Client: The target is a SAM domain-containing protein from a flatworm, and the binder is a nanobody.

Target: MTAKKNRHVLNWTPEDVVKWLHKYASPVGAKYSELFETNRISGMCLRLMTDEWLLRLGVVNQNDRSALMSHIYRMRLKYDSSDLSDMLKNN

Starting binder: QWQLVESGGGLVQAGGSLRLSCTASGFTHDGWFPGWYRQTAGNEREWVAIIWTGEFTPYADSVKGRFTISRDNAKNTVYLQMNSLKPEDTAVYYCAAFLHTSGWKSWGQGTPVTVSS

The predicted pose of the binder on its target:
């Protein structure tokens, strides 16, 4: 989660992504936080991240990619569920 | 409807250069990620380059060091500068837009590039 609890992942800055990696995706997140920071990976990028793009970003270890994708997947479920709830409230 | 129009393809000798352009209409959205793909006859489209961030613009291994992707947001235009062209670069080049919420959304019509030996 970012330092600001109510920010949707699509609004996460690269700094928010790094904080999330350290807090919610560790230990693998901390291992790669500098790589994400240097490449300016924002929440929009994180929302679209795949195994293939993690490899091309520089996460060459397959087990590390699997672990990161699991954390990313769980994050997406949280925000996808929140989006659906908001849509239903607006109907 | 979102539309992408490629231009700049043509016939060029090996070692030459071309600059492809892709102009988008109907979306000027901060949350889009433009890219280039190419397709040879009988094969699936393959990724060439994409702009994810200003610091992450990955290229296919076969074009690294020769091709450069760039964008001009004021003109809604994405460019592919292709240098040191090889016959293996012969393909139809497609511009694509990848929206942050829906994935790849649109393809252009393609611009053919032929590199003669």
């Amino acid at each position: 989660m970012t330092a600001k609890k109510n920010r949707h992942v699509l609004n996460w800055t690269p700094e928010d992504v790094v904080k999330w990696l350290h807090k919610y995706a560790s230990p693998v997140g901390a291992k790669y936080s500098e790589l994400f920071e240097t490449n300016r990976i924002s929440g929009m990028c994180l929302r679209l991240m795949t195994d293939e793009w993690l490899l091309r970003l520089g996460v060459v270890n397959q087990n590390d990619r699997s672990a990161l994708m699991s954390h990313i997947y769980r994050m997406r479920l949280k925000y996808d569920s929140s989006d659906l709830s908001d849509m239903l409230k607006n109907n | 409807q979102w539309q992408l129009v490629e231009s700049g393809g043509g016939l060029v000798q090996a070692g030459g250069s071309l600059r492809l352009s892709c102009t988008a209409s109907g979306f000027t959205h901060d949350g889009w990620f433009p890219g280039w793909y190419r397709q040879t006859a009988g094969n699936e489209r393959e990724w060439v380059a994409i702009i994810w961030t200003g610091e992450f613009t990955p290229y296919a291994d076969s074009v690294k060091g020769r091709f450069t992707i760039s964008r001009d947001n004021a003109k809604n235009t994405v460019y592919l500068q292709m240098n040191s062209l090889k016959p293996e670069d012969t393909a139809v080049y497609y511009c694509a837009a990848f929206l942050h919420t829906s994935g790849w959304k649109s393809w252009g019509q393609g611009t053919p590039v032929t590199v003669s030996s």

Where do they meet?

Consultant: On a mostly helical surface. Numbering sequentially along each chain, without an antibody scheme, the binder's CDR2 covers target Asn39, Arg40, Leu48, Trp53, Arg56 and Leu57, assisted by framework Trp47. CDR1 and CDR3 together meet target Leu10, Met44, Cys45 and Leu48. All structures and binding changes here are computed predictions, not measurements.

Client: Binder Trp52 rests on target Leu48 and Trp53. Binder Thr53 hydrogen-bonds to target Asn39's backbone, and binder Phe56 meets target Asn39, Arg56 and Leu57. True or false: W52T+T53P+F56V favors binding.

Consultant: False; predicted binding is far worse, with no reliable placement of the binder. Losing two aromatic rings may contribute, as may proline's constraint on the loop.

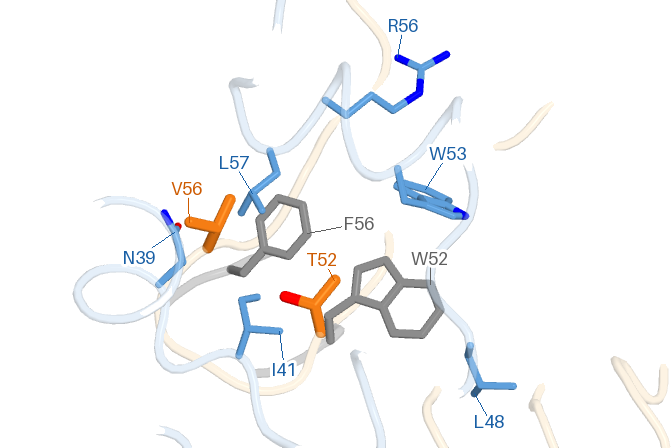
F56V and W52T overlaid on the parent's pose, with old side chains gray, new ones orange and target residues, including Leu48, Trp53 and Arg56, blue. Dashes in these pictures mark polar contacts in a single prediction; the text follows the consensus of the predictions, so the two can differ.

Client: Binder His100 touches target Leu10 and Met44. Does H100V hold the target more firmly?

Consultant: Yes, more firmly in the prediction, and this variant becomes the parent. Valine keeps both contacts, so a compact nonpolar side chain probably suits these greasy neighbors better.

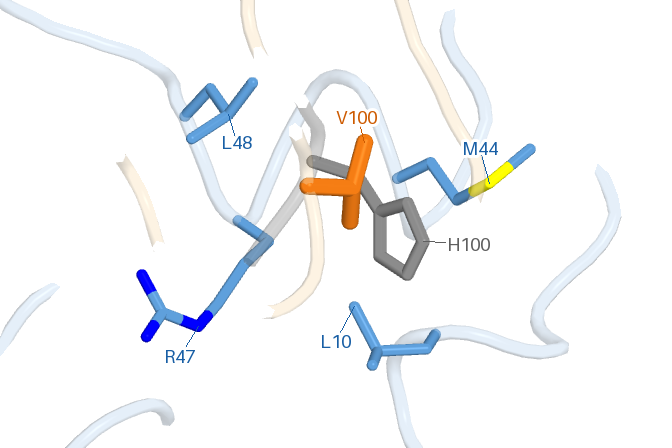
H100V beside target Leu10 and Met44.

Client: Binder Gly54 has no steady contact, while binder Thr101 and Gly103 graze target Arg47 and Leu48, respectively. Is G54T+T101V+G103R bad news for binding?

Consultant: No, it's predicted to be good news, and all three carry forward. Thr54 makes no steady contact, and Val101 brushes target Leu10 and Arg47. Arg103 lies against target Arg47 and Leu48, despite the like charges of target Arg47 and Arg76. Its packing may outweigh the repulsion, but no single substitution can take the credit.

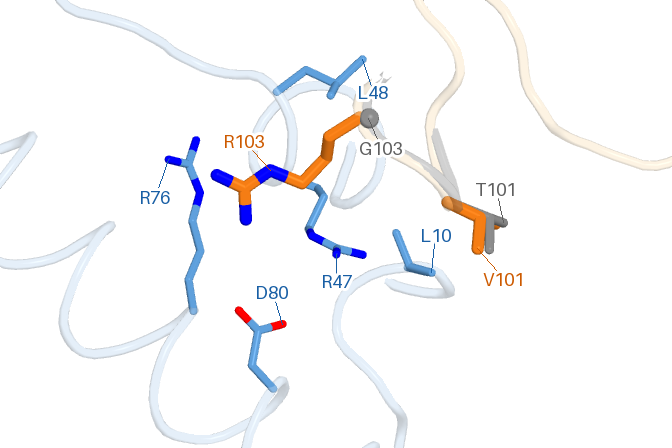
G103R and T101V near target Leu10, Arg47, Leu48 and Arg76.

Client: Binder Pro58 sits against target Trp53. Is P58A a gain or a loss?

Consultant: A large predicted loss, leaving no dependable pose. Proline's ring probably both stacks on the tryptophan and steadies the binder's backbone.

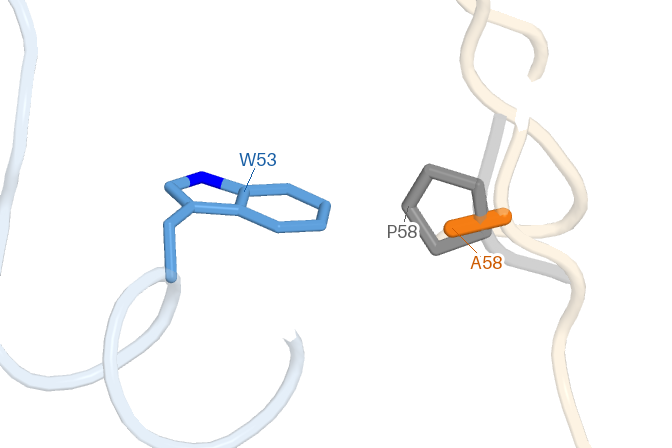
P58A overlaid on the parent's pose beside target Trp53.

Client: Binder Phe33 contacts target Met44, Cys45 and Leu48. Binder Val101 brushes target Leu10 and Arg47, and binder Arg103 leans on target Arg47 and Leu48. Rate F33T+V101D+R103K as positive, negative or null for affinity.

Consultant: Strongly negative, by prediction. Thr33 only grazes target Met44 and Leu48, and neither Asp101 nor Lys103 holds a steady contact. Thinner packing across both binder loops is the likely cause.

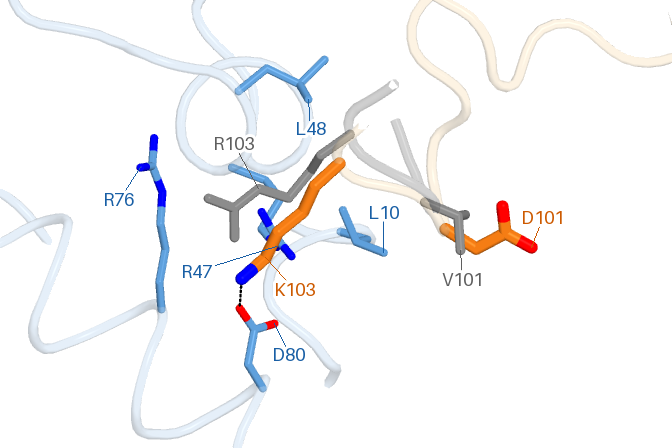
R103K and V101D near target Leu10, Arg47 and Leu48.

Client: Binder Trp52 covers target Leu48 and Trp53, binder Pro58 shares that tryptophan, and binder Val100 touches target Met44. What is the net effect of W52T+P58I+V100D?

Consultant: A large net loss in computed binding, with the placement uncertain. Putting a charge beside methionine could be costly, but so could either CDR2 substitution.

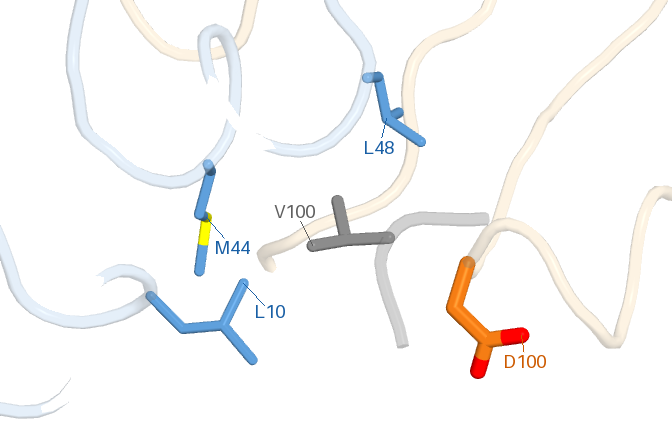
V100D overlaid on the parent's pose near target Leu10, Met44 and Leu48.

Client: True or false: W52T alone, removing the binder's ring from target Leu48 and Trp53, favors binding.

Consultant: False; it is expected to disfavor binding heavily, and no clear pose emerges. This substitution is damaging by itself, presumably because threonine cannot span those hydrophobic residues.

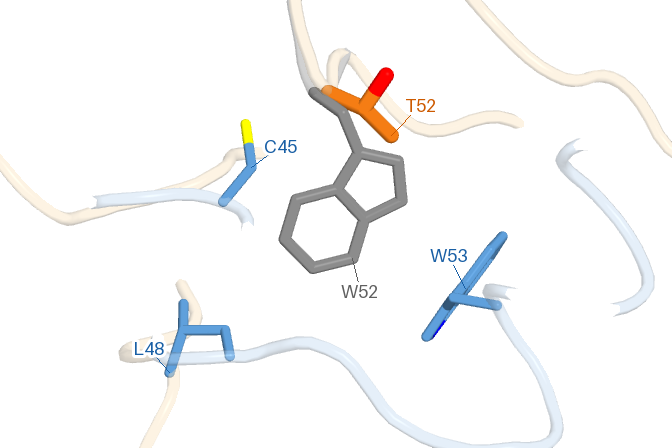
W52T overlaid on the parent's pose near target Cys45, Leu48 and Trp53.

Client: Binder Thr53 bonds to target Asn39's backbone and touches target Arg40 and Ile41. Binder Glu55 meets target Asn39 and Arg40, and binder Phe56 meets target Asn39, Arg56 and Leu57. Does T53V+E55G+F56W bind more firmly than the parent?

Consultant: No, far less firmly as modelled, with no trustworthy pose. A missing hydroxyl, a missing acid and a bulkier ring are all possible causes.

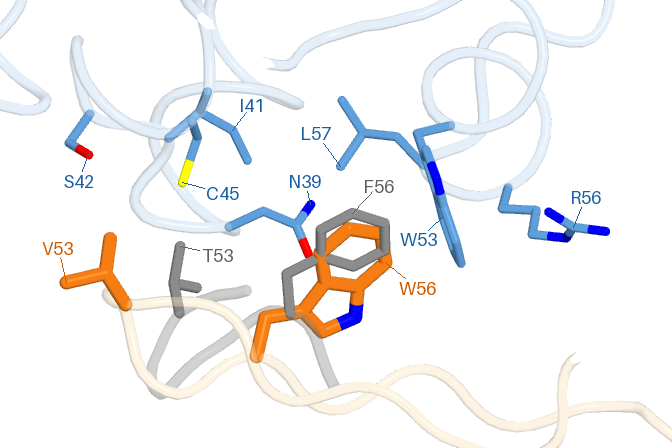
F56W and T53V overlaid on the parent's pose near target Asn39, Ile41, Arg56 and Leu57.

Client: Binder Arg103 lies along target Arg47 and Leu48. Is R103I bad news?

Consultant: Yes, very bad news for predicted binding, and the new contacts are uncertain. Removing the like charge brings no benefit, which suggests arginine's reach or its charged tip matters here.

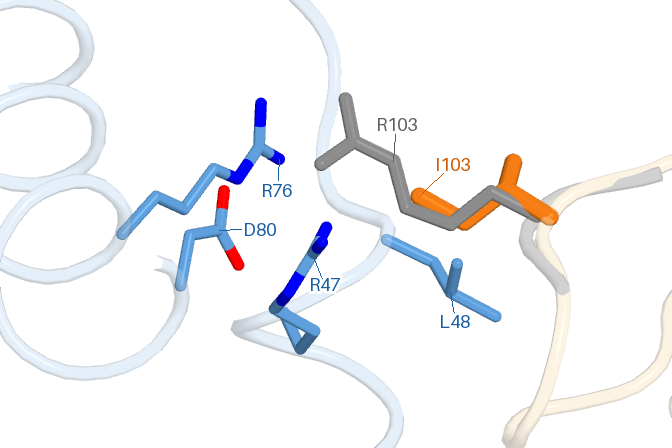
R103I near target Arg47, Leu48, Arg76 and Asp80.

Client: Binder Glu55 rests against target Asn39 and Arg40. Is E55G alone a gain or a loss?

Consultant: A large computed loss, without a settled pose. Glycine may loosen the loop, and it gives up both packing and a negative charge near the target's arginine.

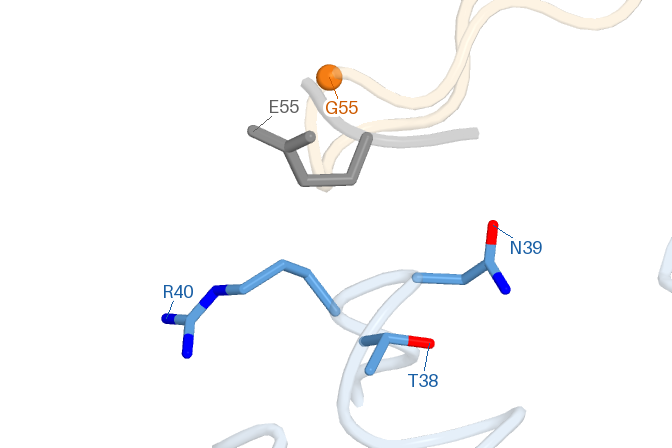
E55G overlaid on the parent's pose beside target Thr38, Asn39 and Arg40.

Client: Binder Val100 touches target Met44. How does V100I rate for affinity?

Consultant: Negative, and the predicted drop is large. Isoleucine reaches target Leu10 and Leu48 as well as Met44, so the contacts don't explain it. The position may have a tight size limit.

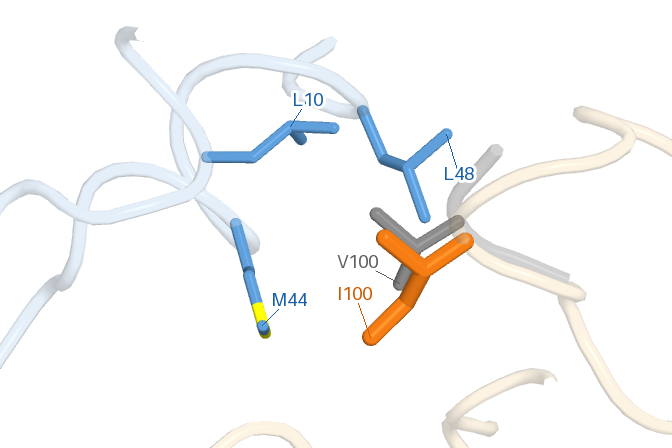
V100I among target Leu10, Met44 and Leu48.

Client: Binder Asp30 has no steady contact, binder Phe56 meets target Asn39, Arg56 and Leu57, and binder Arg103 meets target Arg47 and Leu48. What is the net effect of D30K+F56V+R103G?

Consultant: A steep net loss in predicted binding, with no reliable placement. Trimming two contacting side chains is a plausible cause, though the charge reversal can't be excluded.

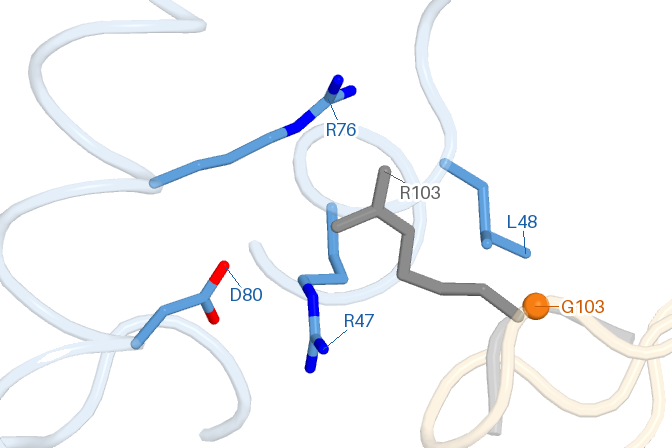
R103G overlaid on the parent's pose near target Arg47 and Leu48.

Client: Binder Phe33 covers target Met44, Cys45 and Leu48, while binder Thr53 and Glu55 hold the target loop around Asn39 and Arg40. True or false: F33L+T53L+E55A favors binding.

Consultant: False; modelled binding falls sharply, and the pose is unresolved. A weaker grip on that loop could account for it, so this says little about F33L alone.

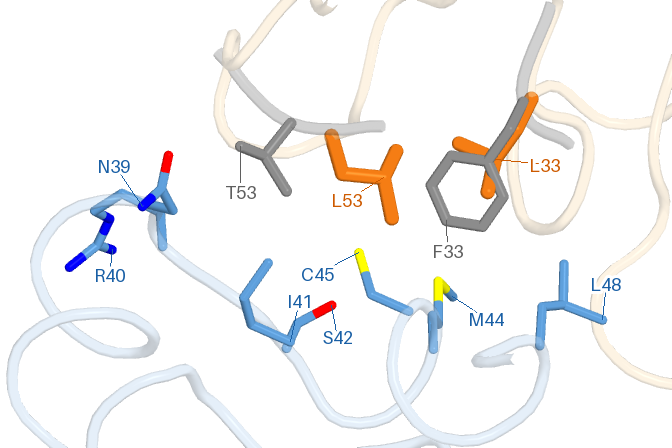
T53L and F33L overlaid on the parent's pose near target Asn39, Arg40, Met44 and Leu48.

Client: Binder Trp52 spans target Leu48 and Trp53. Does W52Y leave the target more firmly bound?

Consultant: No, much less firmly in the prediction, with no convincing pose. An aromatic ring alone seems insufficient; tryptophan's larger surface probably matters.

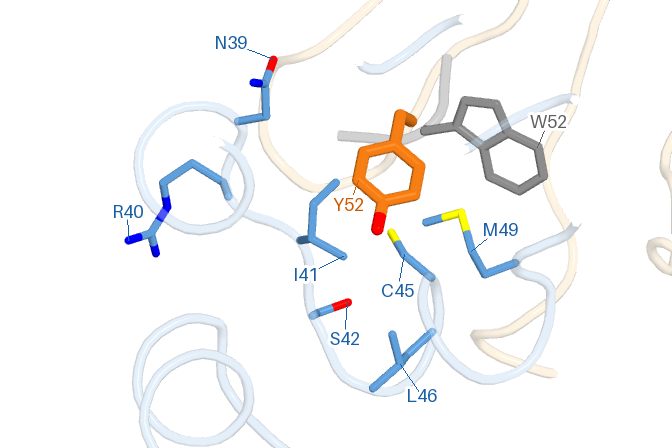
W52Y overlaid on the parent's pose near target Asn39, Ile41, Cys45 and Met49.

Client: Binder Phe56 nestles against target Asn39, Arg56 and Leu57. Is F56L bad news?

Consultant: Yes, predicted binding is far weaker, and the binder can't be placed with confidence. Leucine is hydrophobic too, but this spot may need phenylalanine's flat face.

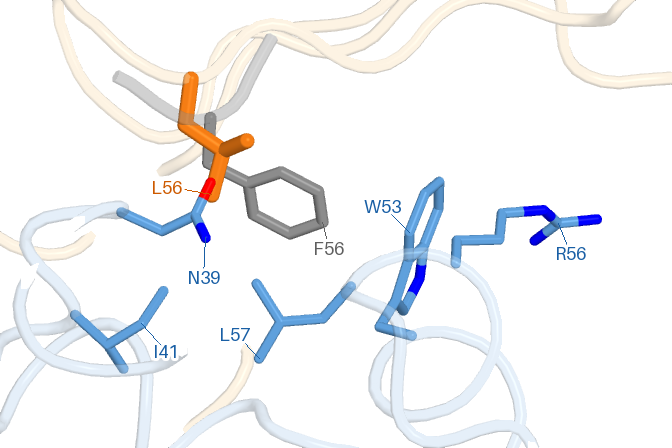
F56L overlaid on the parent's pose near target Asn39, Arg56 and Leu57.

Client: Is V100W, replacing the binder's valine against target Met44, a gain or a loss?

Consultant: A large expected loss. Tryptophan contacts target Leu10 and Met44, but binder Arg103 loses its packing against target Arg47. The extra bulk may shift CDR3.

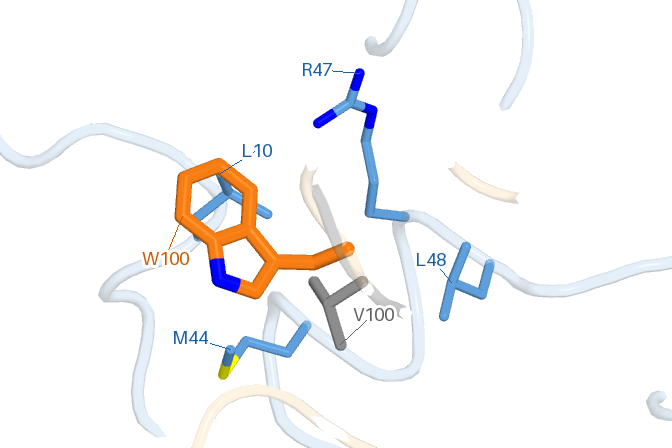
V100W near target Leu10, Met44, Arg47 and Leu48.

Client: Binder Phe33 lies on target Met44, Cys45 and Leu48. Rate F33I for affinity.

Consultant: Positive, by prediction, and it becomes the parent. Isoleucine touches only target Leu48, but binder Trp52 gains target Met49, and binder Val100 gains a backbone hydrogen bond to target Arg47. The smaller side chain may let neighboring loops settle closer.

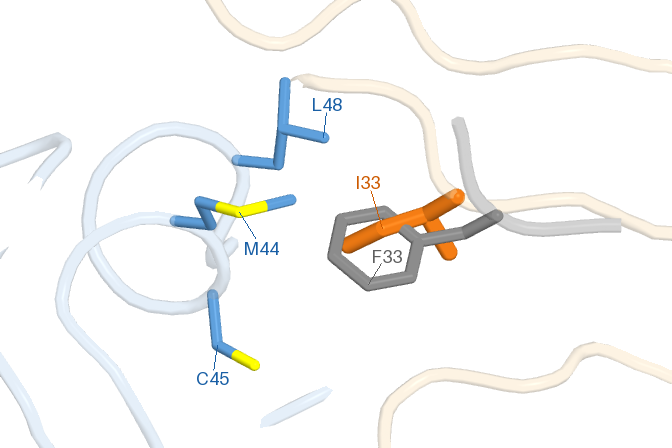
F33I beside target Met44, Cys45 and Leu48.

Client: Binder Pro58 touches target Trp53. Binder Val100 now meets target Met44, Arg47 and Leu48, and both it and binder Val101 make backbone hydrogen bonds to that arginine. What is the net effect of P58L+V100H+V101T?

Consultant: A large net loss in computed binding, with no dependable pose. That fits the earlier preferences for binder Pro58 and Val100, although the three effects can't be separated.

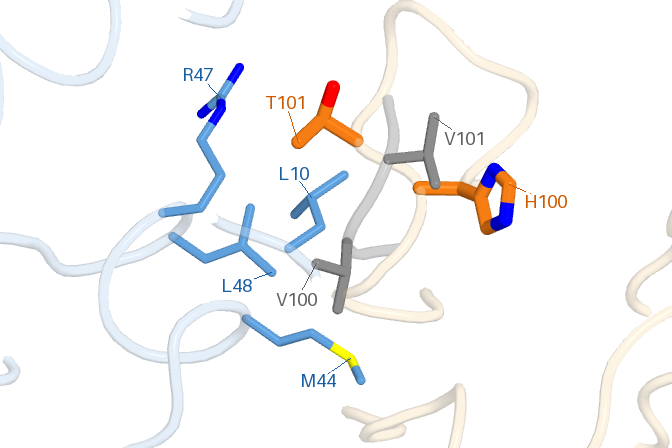
V100H and V101T overlaid on the parent's pose near target Leu10, Met44, Arg47 and Leu48.

Client: Which design is best overall?

Consultant: The one carrying F33I+G54T+H100V+T101V+G103R. It is predicted to bind far better than the start, and its interface is modelled with confidence.

Final binder: QWQLVESGGGLVQAGGSLRLSCTASGFTHDGWIPGWYRQTAGNEREWVAIIWTTEFTPYADSVKGRFTISRDNAKNTVYLQMNSLKPEDTAVYYCAAFLVVSRWKSWGQGTPVTVSS

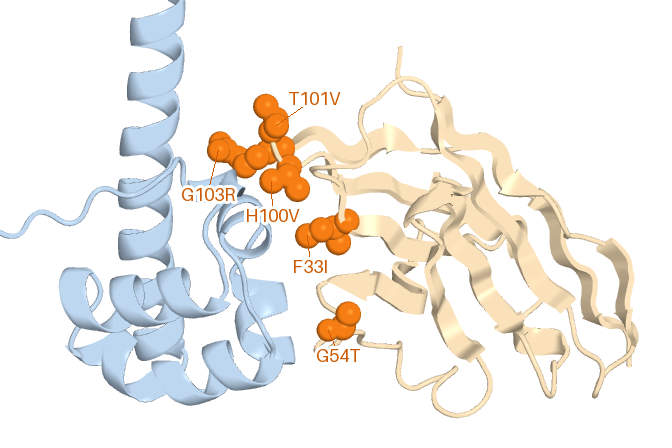
The whole final complex, with the target pale blue, the binder pale orange and side chains that differ from the start as orange spheres.

Client: What does this target want from a binder?

Consultant: The predictions favor keeping the CDR2 core: tryptophan at 52 against target Cys45, Leu48, Met49 and Trp53, phenylalanine at 56 against target Asn39, Arg56 and Leu57, proline at 58 on target Trp53, and glutamate at 55 beside target Arg40. Binder Thr53 bonds to the target's backbone but is never changed alone, and binder Trp47 and Ile50 add packing whose importance is untested.

Elsewhere they favor isoleucine at binder position 33 on target Leu48, compact valine at 100 on target Met44, and arginine at 103, which in the final model forms a salt bridge with target Asp80. Binder Thr54 and Val101 come along without separate evidence of benefit.

They disfavor shrinking the CDR2 aromatics, stripping binder Glu55 or Pro58, enlarging binder Val100, and replacing binder Arg103 merely because positive charges lie nearby.